Scientist: An arginine on a target loop stands out at this site, holding the binder's backbone through hydrogen bonds. The target is cytochrome b pre-mRNA-processing protein 3 from Sphingomonadales, with this sequence: MSILSRLFAKADPREAMRPLYNAIVMRGREPHWYAQGGVPDTLDGRFDMIAAILSFLLLRLEGKADHKQESVWLTEIFVEDMDGQLREIGIGDVIVGKHIGKMMSALGGRLTAYRSAVRGGEGLEDVLARNLYRGNPPRAEAMSHVVEGLTAFWEALGFAPAEALLEGRLP

The starting design is a 69-residue minibinder: QNYTKEQRVQILQLFGIVGGLNLKDMKELGEKSSQEEFNEILKLWVETEDAEEFGKAMIKYMEEFFKKQ

Modelled complex:
């Protein structure tokens, strides 16, 4: 890490979550979700897959009060990527200003749904049909691939040290 | 503000991601909407408070829009 990078990291503490954010994006971009899992290889399918991985990370960190700040930073980084896309189009400030609030509410809804799935309230298949496939679930074999993959990921997150996860080391 | 049809498609697809909407419908809406219709959609975006409210408002709007096809 260069001297300049260290100074920048001290000035913007959210950058400490960049390695974990990048790992979440990379995990959500793994081809098997799309090829075998039938997640649409489109803008919205890629977004939904990354949001799912992000949701599982936020749920893993949720049970420890000392990780609330890291969860907020991680969420803010995610939302800022979407704001950047709107700003690149040249859309007006009022419209961009509403984006943060709506994105936070959309993530909150997904987080609630995935929490219900991992804590016994709703079946993960039903949550995925709604939040990953936007009402158009794939054939059973493809759905099973994603359900099994995310279930295994969730279990592995439970065994991973929080410190390792916060450094960007996903199981 | 005047947006090209390409820009309208991009904007509506980003809104659709947030609102839980079908992106093929968002693309078609961006390609077929007039400037006035696009401004109505921008008004829905500004006036709604959260993603769920926006998504519901857009479903109603699109039902009327696509009936005119």
């Amino acid at each position: 890490m260069s001297i300049l990078s260290r100074l920048f990291a001290k000035a913007d503490p959210r950058e400490a979550m960049r390695p974990l954010y990048n790992a979440i994006v990379m995990r959500g971009r793994e081809p098997h979700w799309y090829a075998q899992g039938g997640v649409p290889d489109t803008l919205d399918g890629r977004f939904d897959m990354i949001a799912a991985i992000l949701s599982f990370l936020l749920l893993r960190l949720e049970g420890k009060a000392d990780h609330k700040q890291e969860s907020v930073w991680l969420t803010e980084i995610f939302v800022e990527d979407m704001d950047g896309q709107l700003r690149e189009i040249g859309i007006g400030d009022v419209i961009v200003g509403k984006h943060i609030g709506k994105m936070m509410s959309a993530l909150g809804g997904r987080l609630t749904a995935y929490r219900s799935a991992v804590r016994g309230g709703e079946g993960l298949e039903d949550v995925l049909a709604r939040n990953l496939y936007r009402g158009n679930p794939p054939r059973a074999e493809a759905m099973s691939h994603v359900v099994e993959g995310l279930t295994a990921f969730w279990e592995a997150l439970g065994f991973a040290p929080a410190e390792a996860l916060l450094e960007g080391r996903l199981p | 503000q005047n947006y090209t049809k390409e820009q309208r498609v991009q904007i509506l697809q980003l809104f659709g991601i947030v609102g839980g909407l079908n992106l093929k419908d968002m693309k078609e809406l961006g390609e077929k909407s007039s400037q006035e219709e696009f401004n109505e959609i921008l008004k829905l975006w500004v006036e709604t408070e959260d993603a769920e409210e926006f998504g519901k408002a857009m479903i109603k709007y699109m039902e009327e829009f696509f009936k005119k096809q």

How do they fit together?

Colleague: All the structures and binding changes here come from computational prediction, and none is measured. That arginine, Arg134, bonds to the backbone of binder Gly16 and Ile17. The binder's first helix covers hydrophobic target residues, including Leu43, Phe47, Leu86 and Ile89. Its second helix meets target Asp44, while its third lays Trp45 against target Ile95, Lys98, His99 and Lys102.

Scientist: What does Leu12→Ile do in the binder?

Colleague: Predicted affinity is essentially unchanged. Neither side chain makes lasting contact with the target from this first-helix position. The starting design remains the parent, the best design so far and the basis for the next mutant.

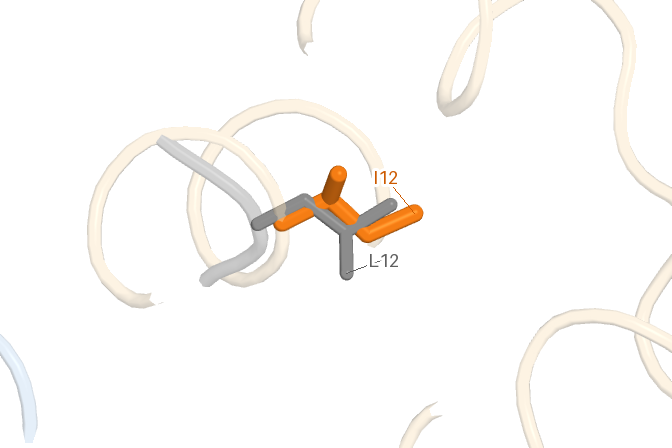
Leu12→Ile, with the old side chain gray and the new one orange; target residues, blue in close-ups, are too distant to appear here. Dashes in these pictures mark polar contacts in a single prediction; some don't hold up in repeat predictions, and the text doesn't count them.

Scientist: What about Asn22→Lys/Trp45→Tyr?

Colleague: Predicted affinity is much higher, and this becomes the parent. Loop position 22 has no persistent contact before or after. Tyr45 keeps tryptophan's neighbors but trades a hydrogen bond to the target's Ile95 backbone for one to His99. That bond may help, though this mutant alone cannot separate the mutations.

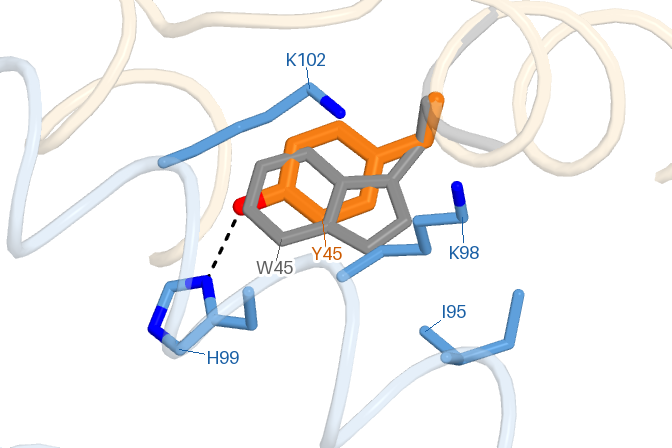
Trp45→Tyr beside target Ile95, Lys98, His99 and Lys102.

Scientist: And Leu23→Val?

Colleague: It is predicted to stabilize the complex and is carried forward. In the second helix, valine still rests against target Asp44, and its backbone now hydrogen-bonds to that residue. A shorter side chain may let the helix sit more comfortably there.

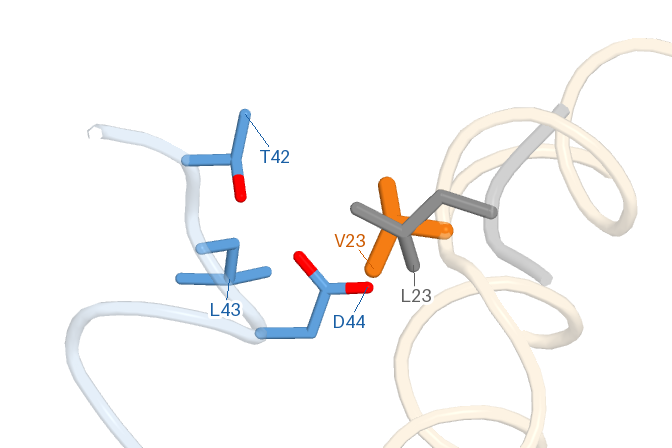
Leu23→Val near target Thr42, Leu43 and Asp44.

Scientist: How does Tyr45→Glu fare?

Colleague: Predicted affinity is far lower. Glutamate forms a salt bridge with target Lys102, but stops lying against His99 and bonds to its backbone instead of its side chain. The charge pair apparently cannot replace the aromatic ring and its hydroxyl.

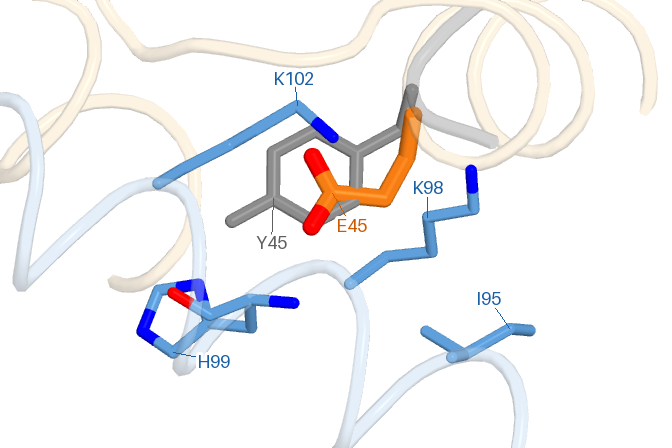
Tyr45→Glu with target Ile95, Lys98, His99 and Lys102.

Scientist: What happens with Ile11→Tyr/Lys22→His?

Colleague: The pair is predicted to destabilize the complex greatly. In the first helix, Tyr11 keeps contact with target Ile91 but loses Ile89. His22 leans on target Arg134 and bonds to its backbone, where lysine only brushes it. Tyrosine may be too bulky for the isoleucine patch, but either mutation could be responsible.

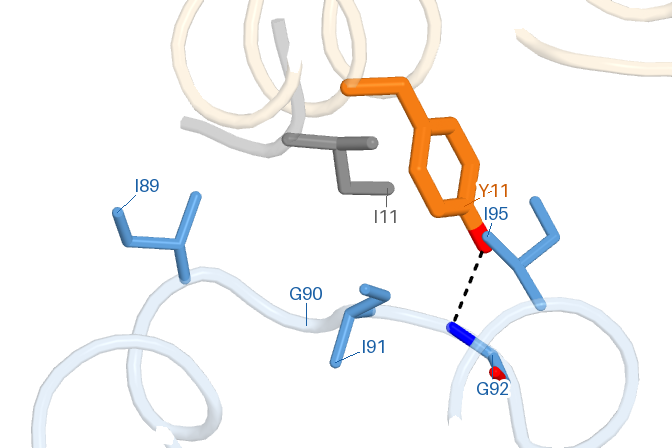
Ile11→Tyr near target Ile89, Gly90, Ile91, Gly92 and Ile95.

Scientist: And Leu21→Pro?

Colleague: Its predicted affinity is lower than the parent's. This loop residue loses its backbone hydrogen bond to target Arg134, and binder Ile17 loses contact with target Asp44. Proline restricts the backbone and lacks an amide hydrogen, either of which could disturb the loop's fit.

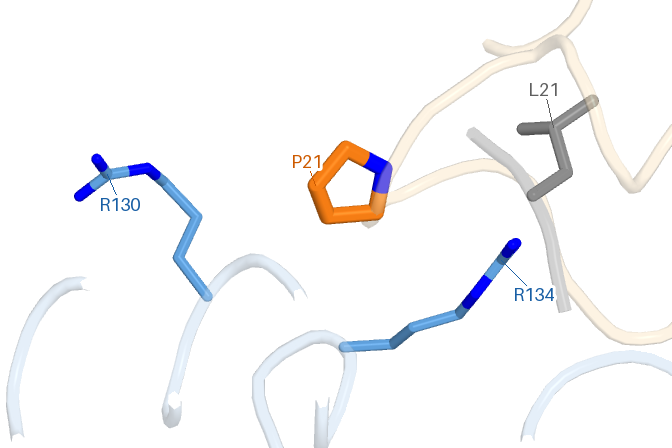
Leu21→Pro near target Arg130 and Arg134, with the old binder overlaid on the new pose.

Scientist: What does Tyr45→Trp do?

Colleague: The reversal is predicted to destabilize the complex. Tryptophan reaches target Ile95 and Lys98 but gives up the His99 hydrogen bond, while binder Val18 loses target His99 and Met103. Since Lys22 stays, this isolates an advantage for tyrosine, perhaps from that bond and a better fit for Val18.

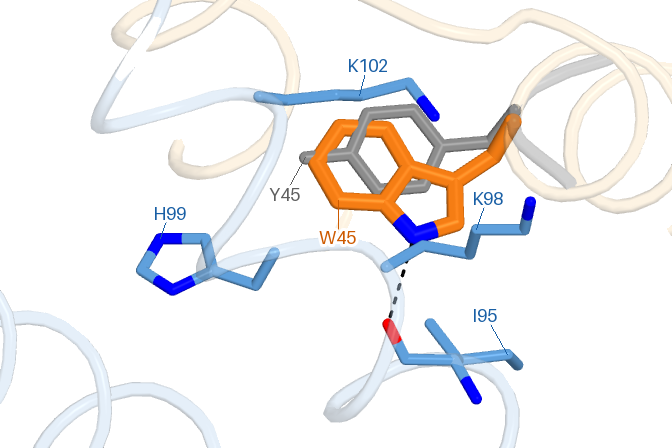
Tyr45→Trp among target Ile95, Lys98, His99 and Lys102.

Scientist: What about Val18→Trp?

Colleague: Predicted affinity drops sharply. Valine, at the end of the first helix, nestles among target His99, Lys102 and Met103. The mutant cannot be placed reliably, so its contacts are unknown, but the space is probably too small for an indole ring.

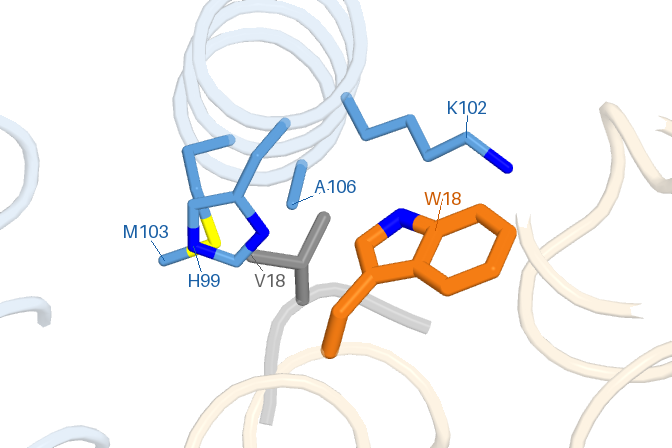
Val18→Trp with target His99, Lys102, Met103 and Ala106.

Scientist: And Val23→Leu/Asp50→Lys?

Colleague: Predicted affinity is about level, so the parent stays. Leu23 adds contact with target Leu43 but loses the backbone bond to Asp44. Lys50, in a loop, settles against target Ser105, which aspartate only grazes, and binder Glu49 gains a salt bridge to target Lys98. These gains may offset the loss of valine.

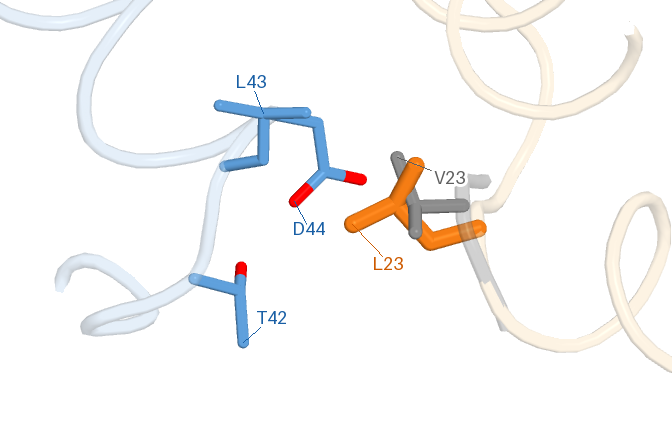
Val23→Leu beside target Thr42, Leu43 and Asp44.

Scientist: How about Tyr3→Phe/Ile11→Gln?

Colleague: Together they lower predicted affinity. The binder adopts another pose, with both new residues against target Ile3. In the parent, loop residue Tyr3 hardly reaches the target, whereas Ile11 touches target Ile89 and Ile91. Polar glutamine plausibly suits that patch poorly, though its effect is not isolated.

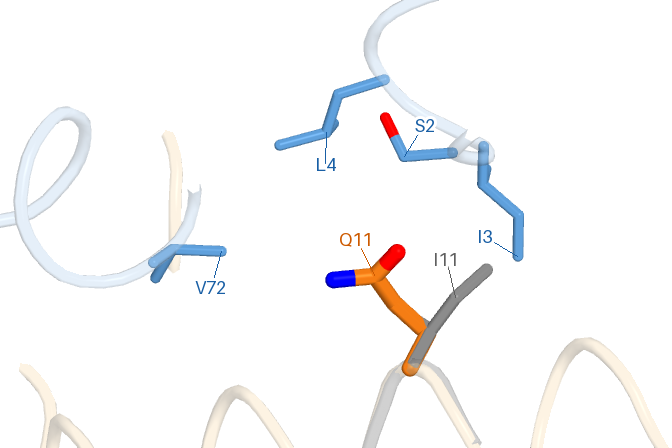
Ile11→Gln near target Ser2, Ile3, Leu4 and Val72, with the old binder overlaid on the new pose.

Scientist: What comes of Phe15→Tyr/Lys22→Ser?

Colleague: Predicted affinity is much lower. Phe15, in the first helix, lies against target Leu86 and Ile95, while tyrosine makes only glancing contacts. Ser22 still skims target Asp44 but loses lysine's faint contacts with Arg134 and Asn136. A hydroxyl may be costly among hydrophobic neighbors, but serine could also contribute.

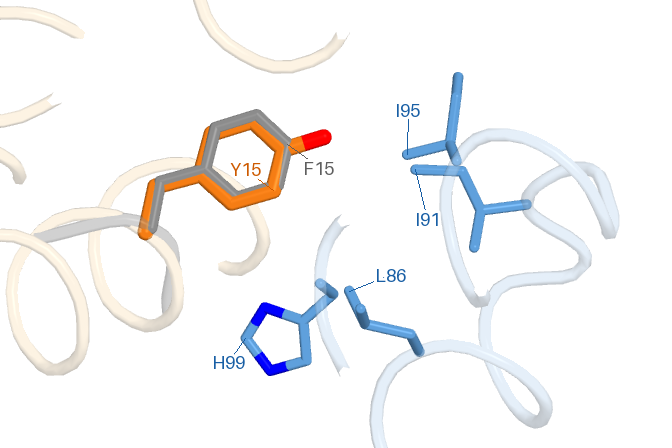
Phe15→Tyr with target Leu86, Ile91, Ile95 and His99.

Scientist: And Gly20→Glu?

Colleague: It is predicted to destabilize the complex severely. The loop glycine only brushes target Arg134, and the mutant's placement is uncertain, so contacts do not explain this. The turn may need glycine's small size or backbone freedom.

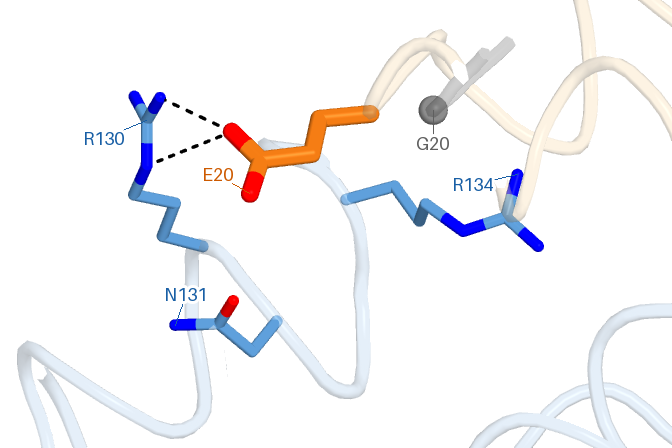
Gly20→Glu near target Arg130, Asn131 and Arg134.

Scientist: What does Leu14→Ala do?

Colleague: Predicted affinity is higher, making this the new parent. Alanine keeps contact with target Leu86 and gives up Gln85. That loss does not itself explain the gain, though a small, helix-favoring residue may seat the first helix more easily.

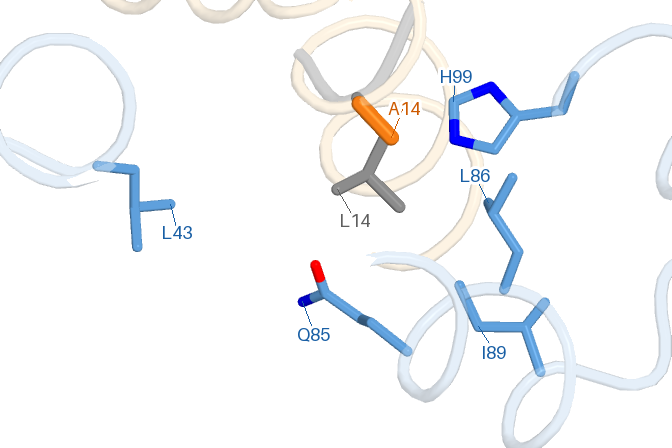
Leu14→Ala with target Leu43, Gln85, Leu86, Ile89 and His99.

Scientist: What about Tyr45→Trp in this parent?

Colleague: Again, predicted affinity is lower. Tryptophan touches more of the target, but exchanges the bond to target His99 for one to the Ile95 backbone. This suggests that the bonding partner matters more here than breadth of contact.

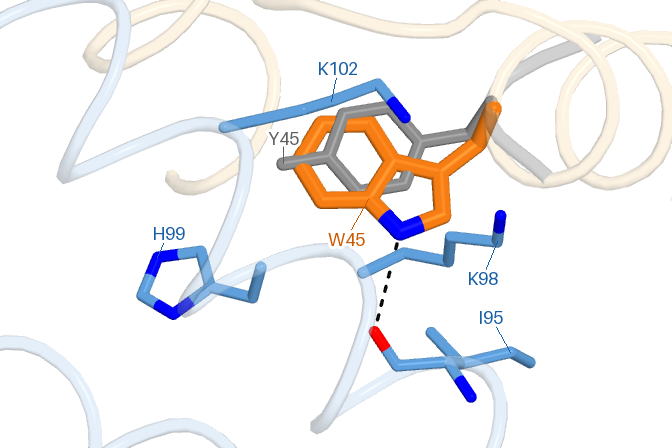
Tyr45→Trp beside target Ile95, Lys98, His99 and Lys102.

Scientist: And Lys22→Arg/Leu42→Arg?

Colleague: This mutant is predicted to destabilize the complex strongly. In the parent, Lys22 grazes target Asp44, Arg134 and Asn136, and Leu42, in the third helix, just reaches target Ile95. No dependable arrangement emerges for the mutant, leaving the cause unresolved.

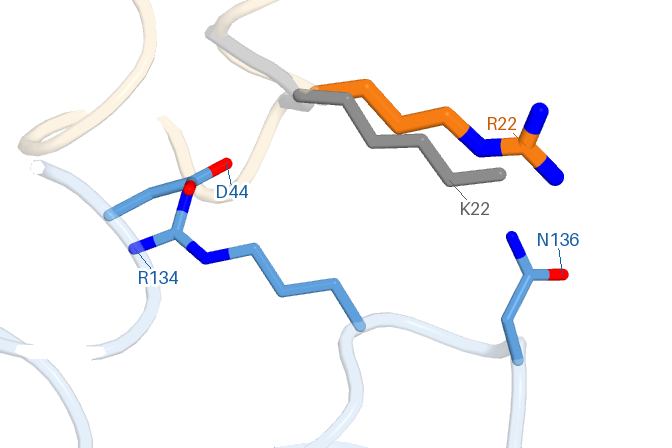
Lys22→Arg near target Asp44, Arg134 and Asn136, with the mutant overlaid on the parent's pose.

Scientist: How does Ile11→Val fare?

Colleague: Predicted affinity barely moves, and the parent keeps Ile11. Both side chains touch target Leu86, Ile89 and Ile91, so a slightly smaller branched residue seems sufficient.

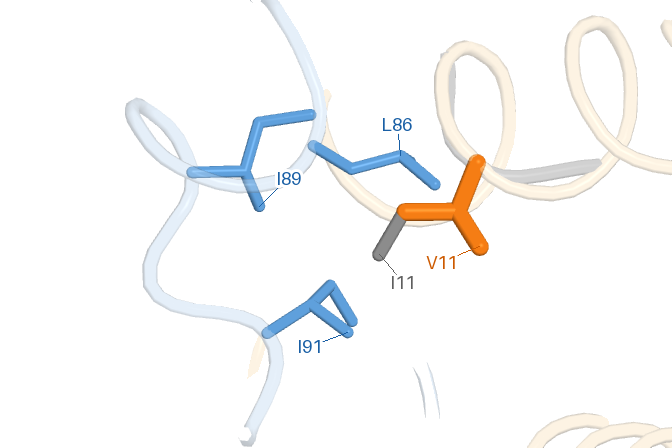
Ile11→Val against target Leu86, Ile89 and Ile91.

Scientist: Which design comes out best overall?

Colleague: The one carrying Leu14→Ala/Asn22→Lys/Leu23→Val/Trp45→Tyr. Its interface is modelled with confidence, and its predicted affinity is far higher than the starting design's. Its sequence is: QNYTKEQRVQILQAFGIVGGLKVKDMKELGEKSSQEEFNEILKLYVETEDAEEFGKAMIKYMEEFFKKQ

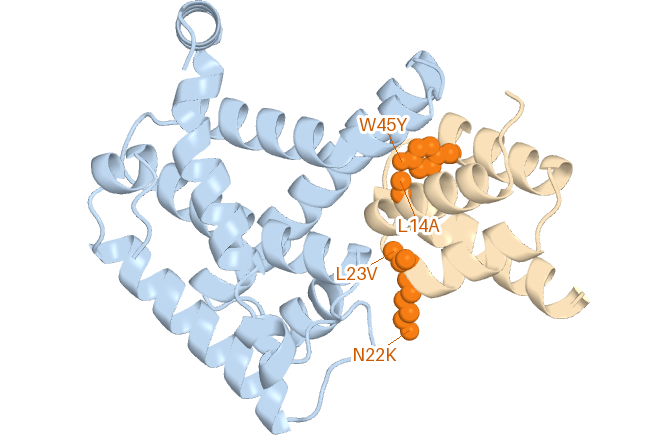
The final complex, with the target pale blue, the binder pale orange and the changed side chains as orange spheres.

Scientist: So what does this target want from a binder?

Colleague: The predictions favor a closely fitted hydrophobic first helix: isoleucine or valine at 11 against target Leu86, Ile89 and Ile91, alanine at 14 beside Leu86, and compact valine at 18 among His99, Lys102 and Met103. Binder Phe15 covers target Ile95, and binder Ile17, never varied, covers target Leu43 and Phe47.

They also favor a binder backbone that bonds to target Arg134 and Asp44, with Gly20, Leu21 and Val23 in place. At binder position 45, they prefer a tyrosine that bonds to target His99 and rests against Lys102.

They argue against tryptophan at binder position 18, glutamate at 20, proline at 21, and glutamate or tryptophan at 45. Tyrosine or glutamine at 11, tyrosine at 15 and arginine at 42 are also suspect, though each appears only alongside another mutation.